Student: A phenylalanine in a loop lies among the site's leucines, tyrosines and basic residues. The target is tRNA-intron lyase from Tubulinosematidae, possibly just one domain: MDDELIKYKLNRVREYFEKRLFIVKDGLKYGCDFILYTDDPSKVHSKYAVLVDRGQNLLNIMAVQRVINTVRKVLIFVYFFNEEIIITKIERFNL

The starting binder is a nanobody, numbered sequentially rather than by an antibody scheme: DVQLQASGGGSVQAGGSLRLSCVASQNIFSRSSMGWYRQVPGSQRERVALIFIFLSAAAGSVEGRFTISRDNAKNSIYLQMNNLKPEDSAVYYCRALLNNDYWGQGTQVTVSS

In silico complex, binder last:
Amino acid sequence: MDDELIKYKLNRVREYFEKRLFIVKDGLKYGCDFILYTDDPSKVHSKYAVLVDRGQNLLNIMAVQRVINTVRKVLIFVYFFNEEIIITKIERFNL
Amino acid sequence: DVQLQASGGGSVQAGGSLRLSCVASQNIFSRSSMGWYRQVPGSQRERVALIFIFLSAAAGSVEGRFTISRDNAKNSIYLQMNNLKPEDSAVYYCRALLNNDYWGQGTQVTVSS
């Protein structure tokens, strides 16, 4: 995977949420790309973690989901379709 | 053109509840970032809650007491306000941001001790 392509996608996704009034912080310590806040991080806990599509297999996504669920956040998976950003919620898998 | 109509304000004693409503004249809420803001005279308008698609949260000052929700079929968003405190007294405005930035005219909330 081209590092410049990943950096471009991450910048696009950061701008997407910032334009929609979210505060976007680094999510590396949770194994994800971003953490979203709806107010000053000193005043609120973040509720959402963002993972941007880079061709991860399902098992890798499931592992991130388990970490995120353990800290009581909701995992948002973001991908591009026809140059549009698509966001979806990743829920805990049963079975 | 899109118009937002906020309602549901009023007077209530501390510890009480109110439910604010905001109705859009067109179906814009499914793709807009929407929120509730409040303002007291002499202060800047502050965000109270934000909702976008399935993403929602309240500001820290009202966390656990206020809940934002959406009903796309009715072109409406709501703010359920519980355990109200005198410092919650303000004019409350709804907002929708998509291509343009739309604001309702506001509804007064007054909480007495």

Tutor: That phenylalanine is the target's Phe22. Every structure and binding effect here is inferred by computation, not observed. Mutations are in the binder, and the residues they contact are the target's.

Student: In CDR1, Ser33 rests against Arg20 and hydrogen-bonds to its backbone. Is S33T predicted to bind more strongly, more weakly or the same?

Tutor: More strongly, so it becomes the current lead. Threonine keeps both contacts. Its extra methyl may steady the side chain, though the contacts alone don't explain the gain.

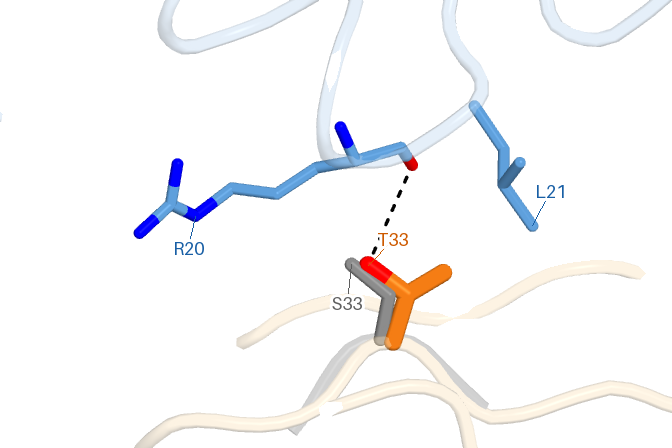
S33T near Arg20 and Leu21, with the old side chain gray, the new one orange and target residues blue. Each close-up shows one of several predicted models, with close polar atoms joined by dashes; the description keeps to bonds found in a majority of the models.

Student: Leu97 in CDR3 lies against Leu21. Hypothetically, would L97E make binding worse or better?

Tutor: Far worse, by prediction. No reliable pose emerges, so the new contacts are unknown. A negative charge probably makes a poor neighbor for that leucine.

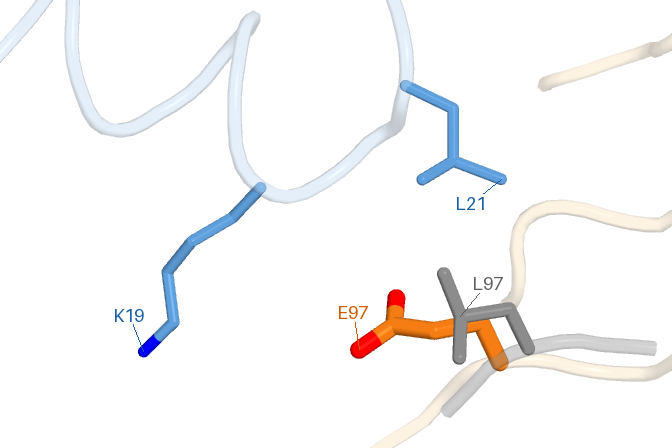
L97E near Lys19 and Leu21.

Student: Leu55 in CDR2 touches Phe22 and Tyr48. Before I order L55T, is it expected to hurt binding?

Tutor: Yes, predicted binding suffers. The model cannot place this variant with confidence. Shorter, more polar threonine presumably covers those aromatic rings less well.

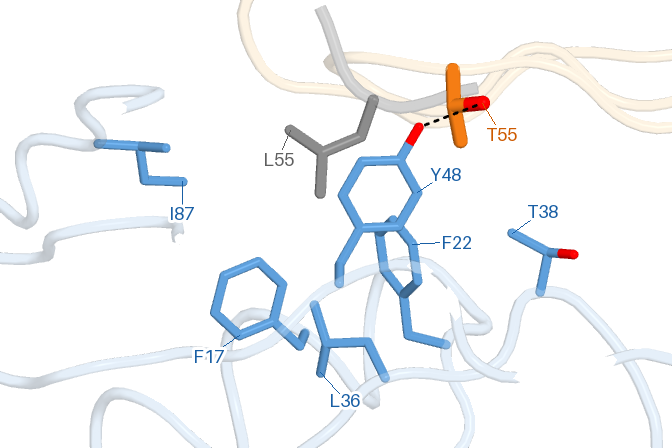
L55T near Phe17, Phe22 and Tyr48.

Student: Ala57, also in CDR2, sits against Thr38. Which bin does A57G fall in: stronger, weaker or unchanged?

Tutor: Much stronger in the prediction, and it joins S33T in the current lead. Glycine only grazes Thr38 and Lys47, so added contact is an unlikely cause. It may permit a backbone shape that alanine resists.

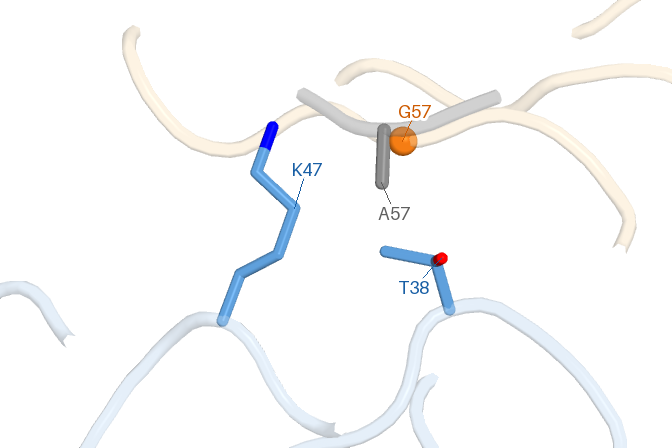
A57G near Thr38 and Lys47.

Student: Would G57W, replacing that grazing contact with a large ring, be better or worse?

Tutor: Modelled binding is far worse. Tryptophan reaches Phe22, Thr38 and Tyr48, but the binder's Thr33 stops packing against Arg20, its Arg47 loses a hydrogen bond to Leu21, and its Leu50 leaves Phe22. The ring seems to push the binder out of position.

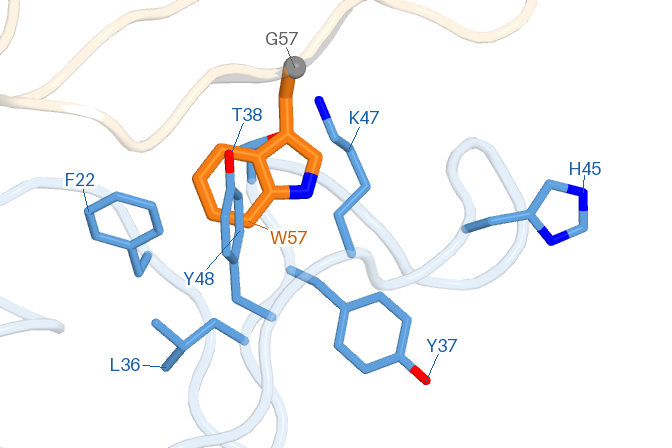
G57W near Phe22, Thr38 and Tyr48.

Student: Phe52 in CDR2 nestles against Tyr16, Arg20 and Phe22. If I order F52N, should I expect binding to suffer?

Tutor: Yes, the predicted loss is large, and no trustworthy pose remains. A small amide probably cannot replace the broad ring that spans two aromatics and an arginine.

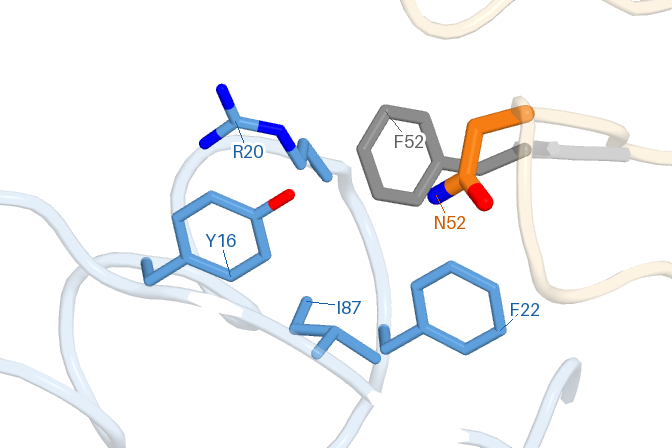
F52N near Tyr16, Arg20 and Phe22.

Student: Phe54 in CDR2 covers Ile76, Ile87, Thr88 and Lys89 on the target's strands, and its backbone hydrogen-bonds to Tyr48. Is F54R stronger, weaker or unchanged?

Tutor: Much weaker, as computed. Arginine leaves both isoleucines and lies against Lys89, which also takes over the backbone bond. Lost hydrophobic contact and two neighboring positive charges probably both count against it.

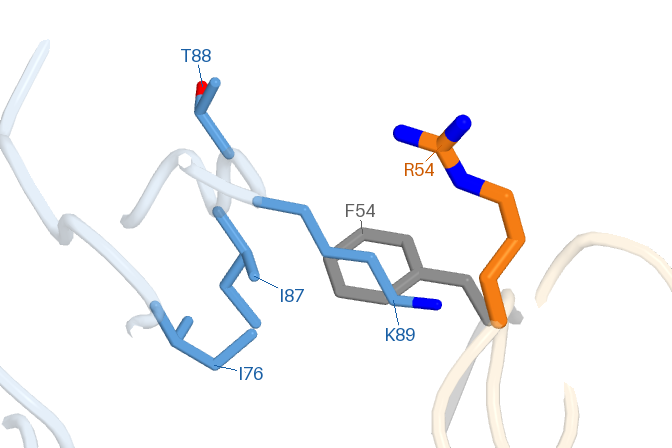
F54R near Ile76, Ile87 and Lys89.

Student: Ser56 in CDR2 hydrogen-bonds through its backbone to Lys47 and Tyr48. Would S56Y make things worse or better?

Tutor: Neither, by prediction, so the current lead stays. Tyrosine keeps both bonds and adds no contact, suggesting that the main chain does the work here.

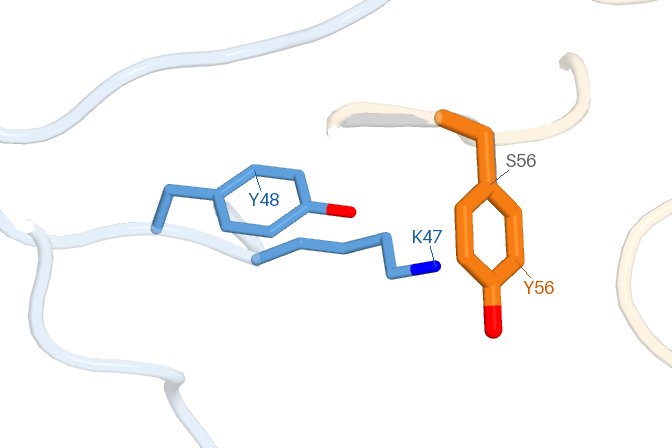
S56Y near Lys47 and Tyr48.

Student: Back to Leu97 and its contact with Leu21. Before L97H goes on the order sheet, does it hurt?

Tutor: No, its computed effect is essentially neutral, and leucine stays. Histidine still meets Leu21 and adds a hydrogen bond to the backbone of Lys19. Some polarity seems acceptable provided that leucine remains covered.

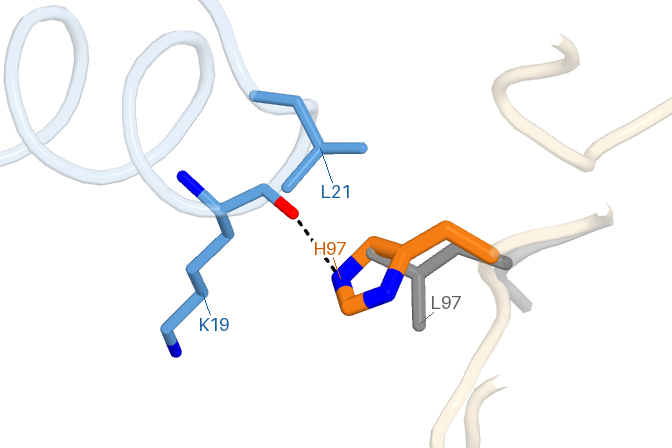
L97H near Lys19 and Leu21.

Student: Gly57 only brushes Thr38 and Lys47. How would you sort G57N: stronger, weaker or no change?

Tutor: No real change is predicted, so glycine stays. Asparagine packs against both and hydrogen-bonds to the backbone of His45. The binder's Arg47 gains contact with Asp39 and its Gly60 bonds to Lys43, while its Leu50 leaves Phe22. These shifts may cancel out. Asparagine also tolerates unusual backbone angles, which could explain why it matches glycine where alanine does not.

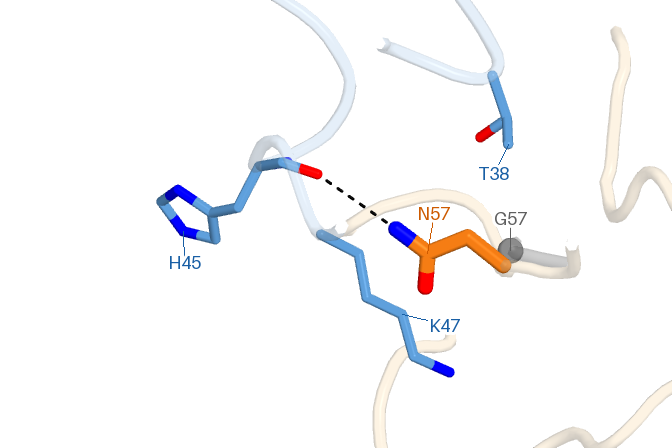
G57N near Thr38, His45 and Lys47.

Student: Leu50 in CDR2 leans on Leu21 and Phe22. Hypothetically, is L50E worse or better?

Tutor: Far worse in the model. Glutamate merely skims Arg20, Leu21, Phe22 and Thr38, and the binder's Thr33 loses its packing against Arg20. This hydrophobic patch probably cannot compensate a carboxylate for the water it sheds.

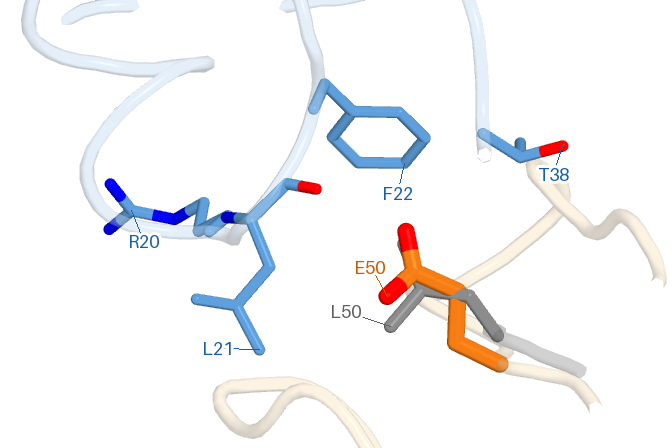
L50E near Leu21, Phe22 and Thr38.

Student: Suppose I order F54M, giving up the ring that covers Ile76, Ile87, Thr88 and Lys89. Does binding suffer?

Tutor: No, it is predicted to stay about level, and phenylalanine is retained. Methionine packs only against Ile87 but keeps the backbone bond to Tyr48. The binder's Arg47 also picks up Asp39, and its Gly60 bonds to Lys43. A sizeable hydrophobic side chain apparently suffices, even without a ring.

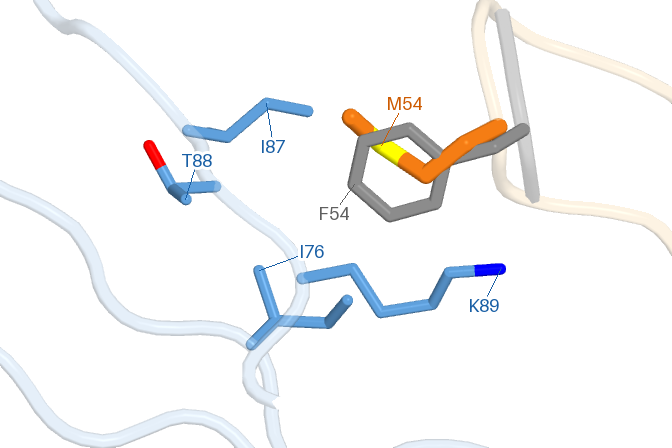
F54M near Ile76, Ile87 and Lys89.

Student: Take Gly57 again, with its faint touch on Thr38 and Lys47. Which bin for G57Y?

Tutor: A much weaker binder, by prediction. Tyrosine hydrogen-bonds to the backbones of Leu36 and Lys47 and packs against Tyr37, Thr38 and Ser46 through Tyr48. However, the binder's Leu50 loses Phe22, and its Leu55 loses Phe17 and Ile76. As with tryptophan, the ring seems to win contacts at its neighbors' expense.

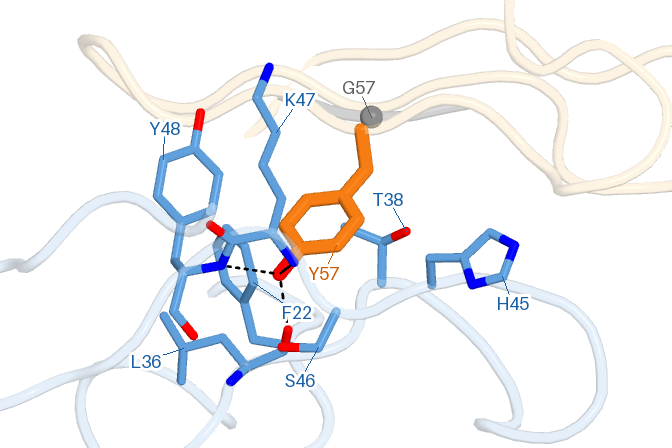
G57Y near Leu36, Thr38, Lys47 and Tyr48.

Student: Would L50R be worse or better than the leucine resting on Leu21 and Phe22?

Tutor: Computed binding is far worse. Arginine packs against both, plus Thr38, and hydrogen-bonds to the backbones of Arg20, Leu21 and Thr38. Yet the binder's Arg47, in the framework, loses its own bonds to Leu21 and Thr38, and its Thr33 stops packing against Arg20. The new arginine probably displaces existing bonds while bringing charge into a hydrophobic patch.

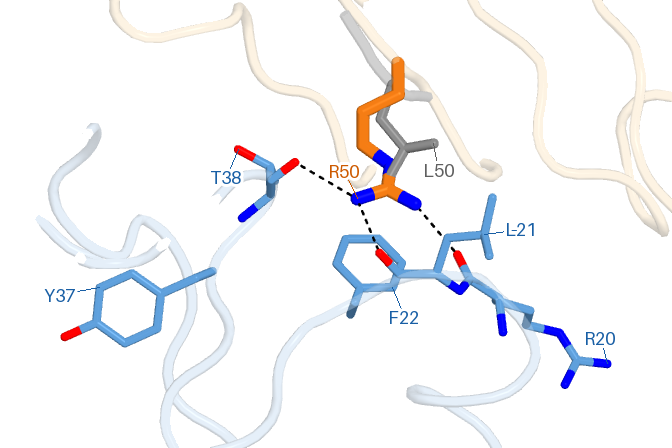
L50R near Arg20, Leu21, Phe22 and Thr38.

Student: Before I order F54S, would it hurt to replace the ring lying across Ile76, Ile87, Thr88 and Lys89?

Tutor: Yes, predicted binding drops. Serine makes only a backbone hydrogen bond to Lys89, and the binder's Leu55 loses Phe17 and Ile76. Position 54 may help seat its neighbor as well as cover the strands.

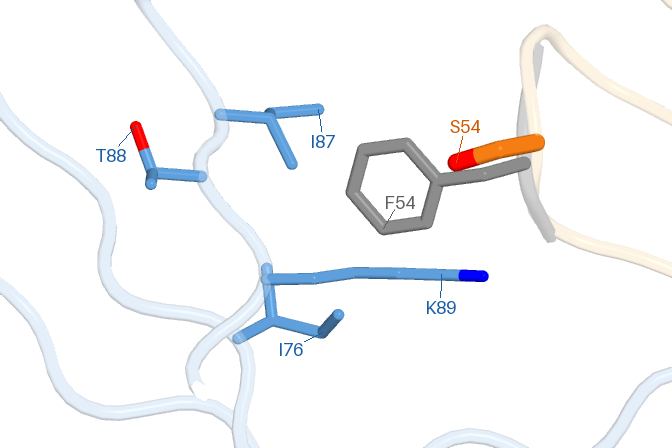
F54S near Ile76, Ile87 and Lys89.

Student: And F54T, replacing that same ring and its contacts: stronger, weaker or unchanged?

Tutor: Much weaker in the model. Threonine bonds to Lys89 through both backbone and side chain, but the packing is gone, and the binder's Leu55 loses Phe17. Polar bonds seem a poor substitute for hydrophobic cover. The contacts don't explain why it fares worse than serine.

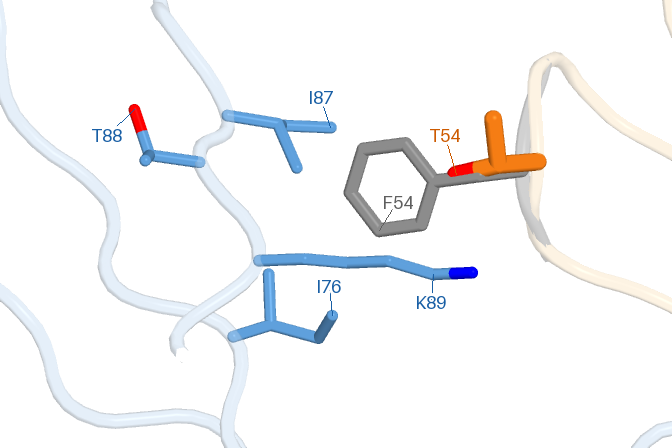
F54T near Ile76, Ile87 and Lys89.

Student: Ile53 in CDR2 touches Ile87. Hypothetically, would I53G make binding worse or better?

Tutor: Better, by prediction, so it enters the current lead. Glycine has no consistent target contact. The binder's Gly60 gains a backbone-to-backbone bond with Lys43, while its Phe54 loses the bond to Tyr48. That Gly60 bond also appears in neutral variants, so it may not be the cause. Perhaps a freer loop settles more comfortably.

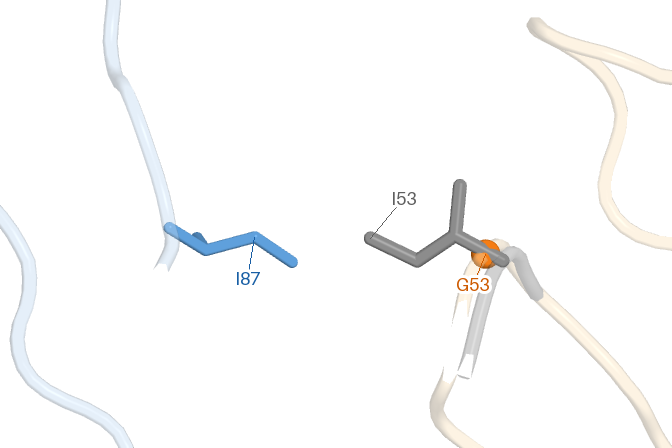
I53G near Ile87.

Student: In this lead, Leu50 contacts Leu21, Phe22 and Thr38. If I order L50E on this background, does it hurt?

Tutor: Yes, the predicted loss is again large. Glutamate retains only Leu21. The binder's Gly60 gains a bond to Asp39, but its Thr33 loses contact with Leu21, its Arg47 loses the bond to that residue, and its Phe52 leaves Phe22. The charge appears to unsettle the surrounding interface.

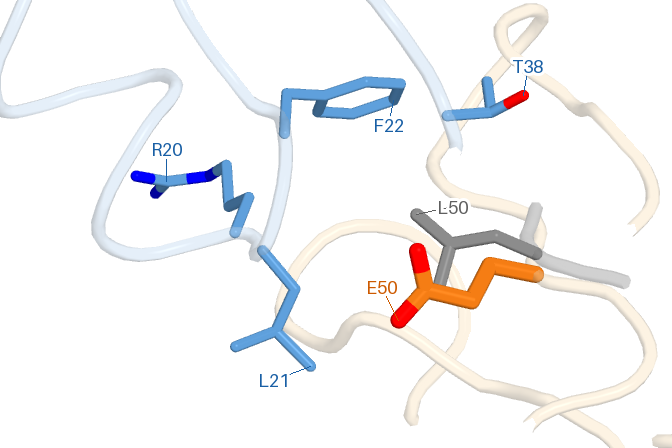
L50E near Arg20, Leu21, Phe22 and Thr38.

Student: Which design comes out best overall?

Tutor: The one carrying S33T, I53G and A57G. It is predicted to bind far better than the start, with a confidently modelled interface. Its sequence is: DVQLQASGGGSVQAGGSLRLSCVASQNIFSRSTMGWYRQVPGSQRERVALIFGFLSGAAGSVEGRFTISRDNAKNSIYLQMNNLKPEDSAVYYCRALLNNDYWGQGTQVTVSS

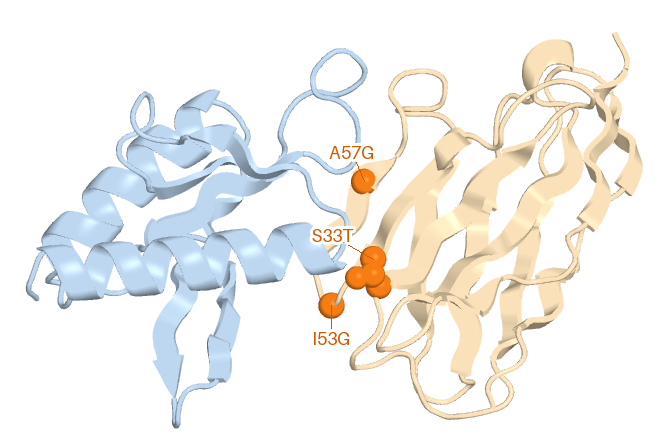
The whole final complex, with the target pale blue, the binder pale orange and side chains that differ from the start as orange spheres.

Student: So what does this target want from a binder?

Tutor: The predictions favor hydrophobic cover from CDR2: Leu50 on Leu21, Phe22 and Thr38; Phe52 on Tyr16, Arg20 and Phe22; phenylalanine or methionine at 54 against Ile87; and Leu55 among Phe17, Phe22, Tyr48 and Ile76.

Around that core, the binder's Thr33 and Arg47 hydrogen-bond to the target's backbone, and leucine or histidine at 97 covers Leu21. Position 56 contributes its main chain and accepts serine or tyrosine. The models favor glycine at 53, and glycine or asparagine at 57.

They disfavor charge at 50, arginine at 54, glutamate at 97, small polar residues at 52, 54 or 55, and large rings at 57, even when those rings add contacts.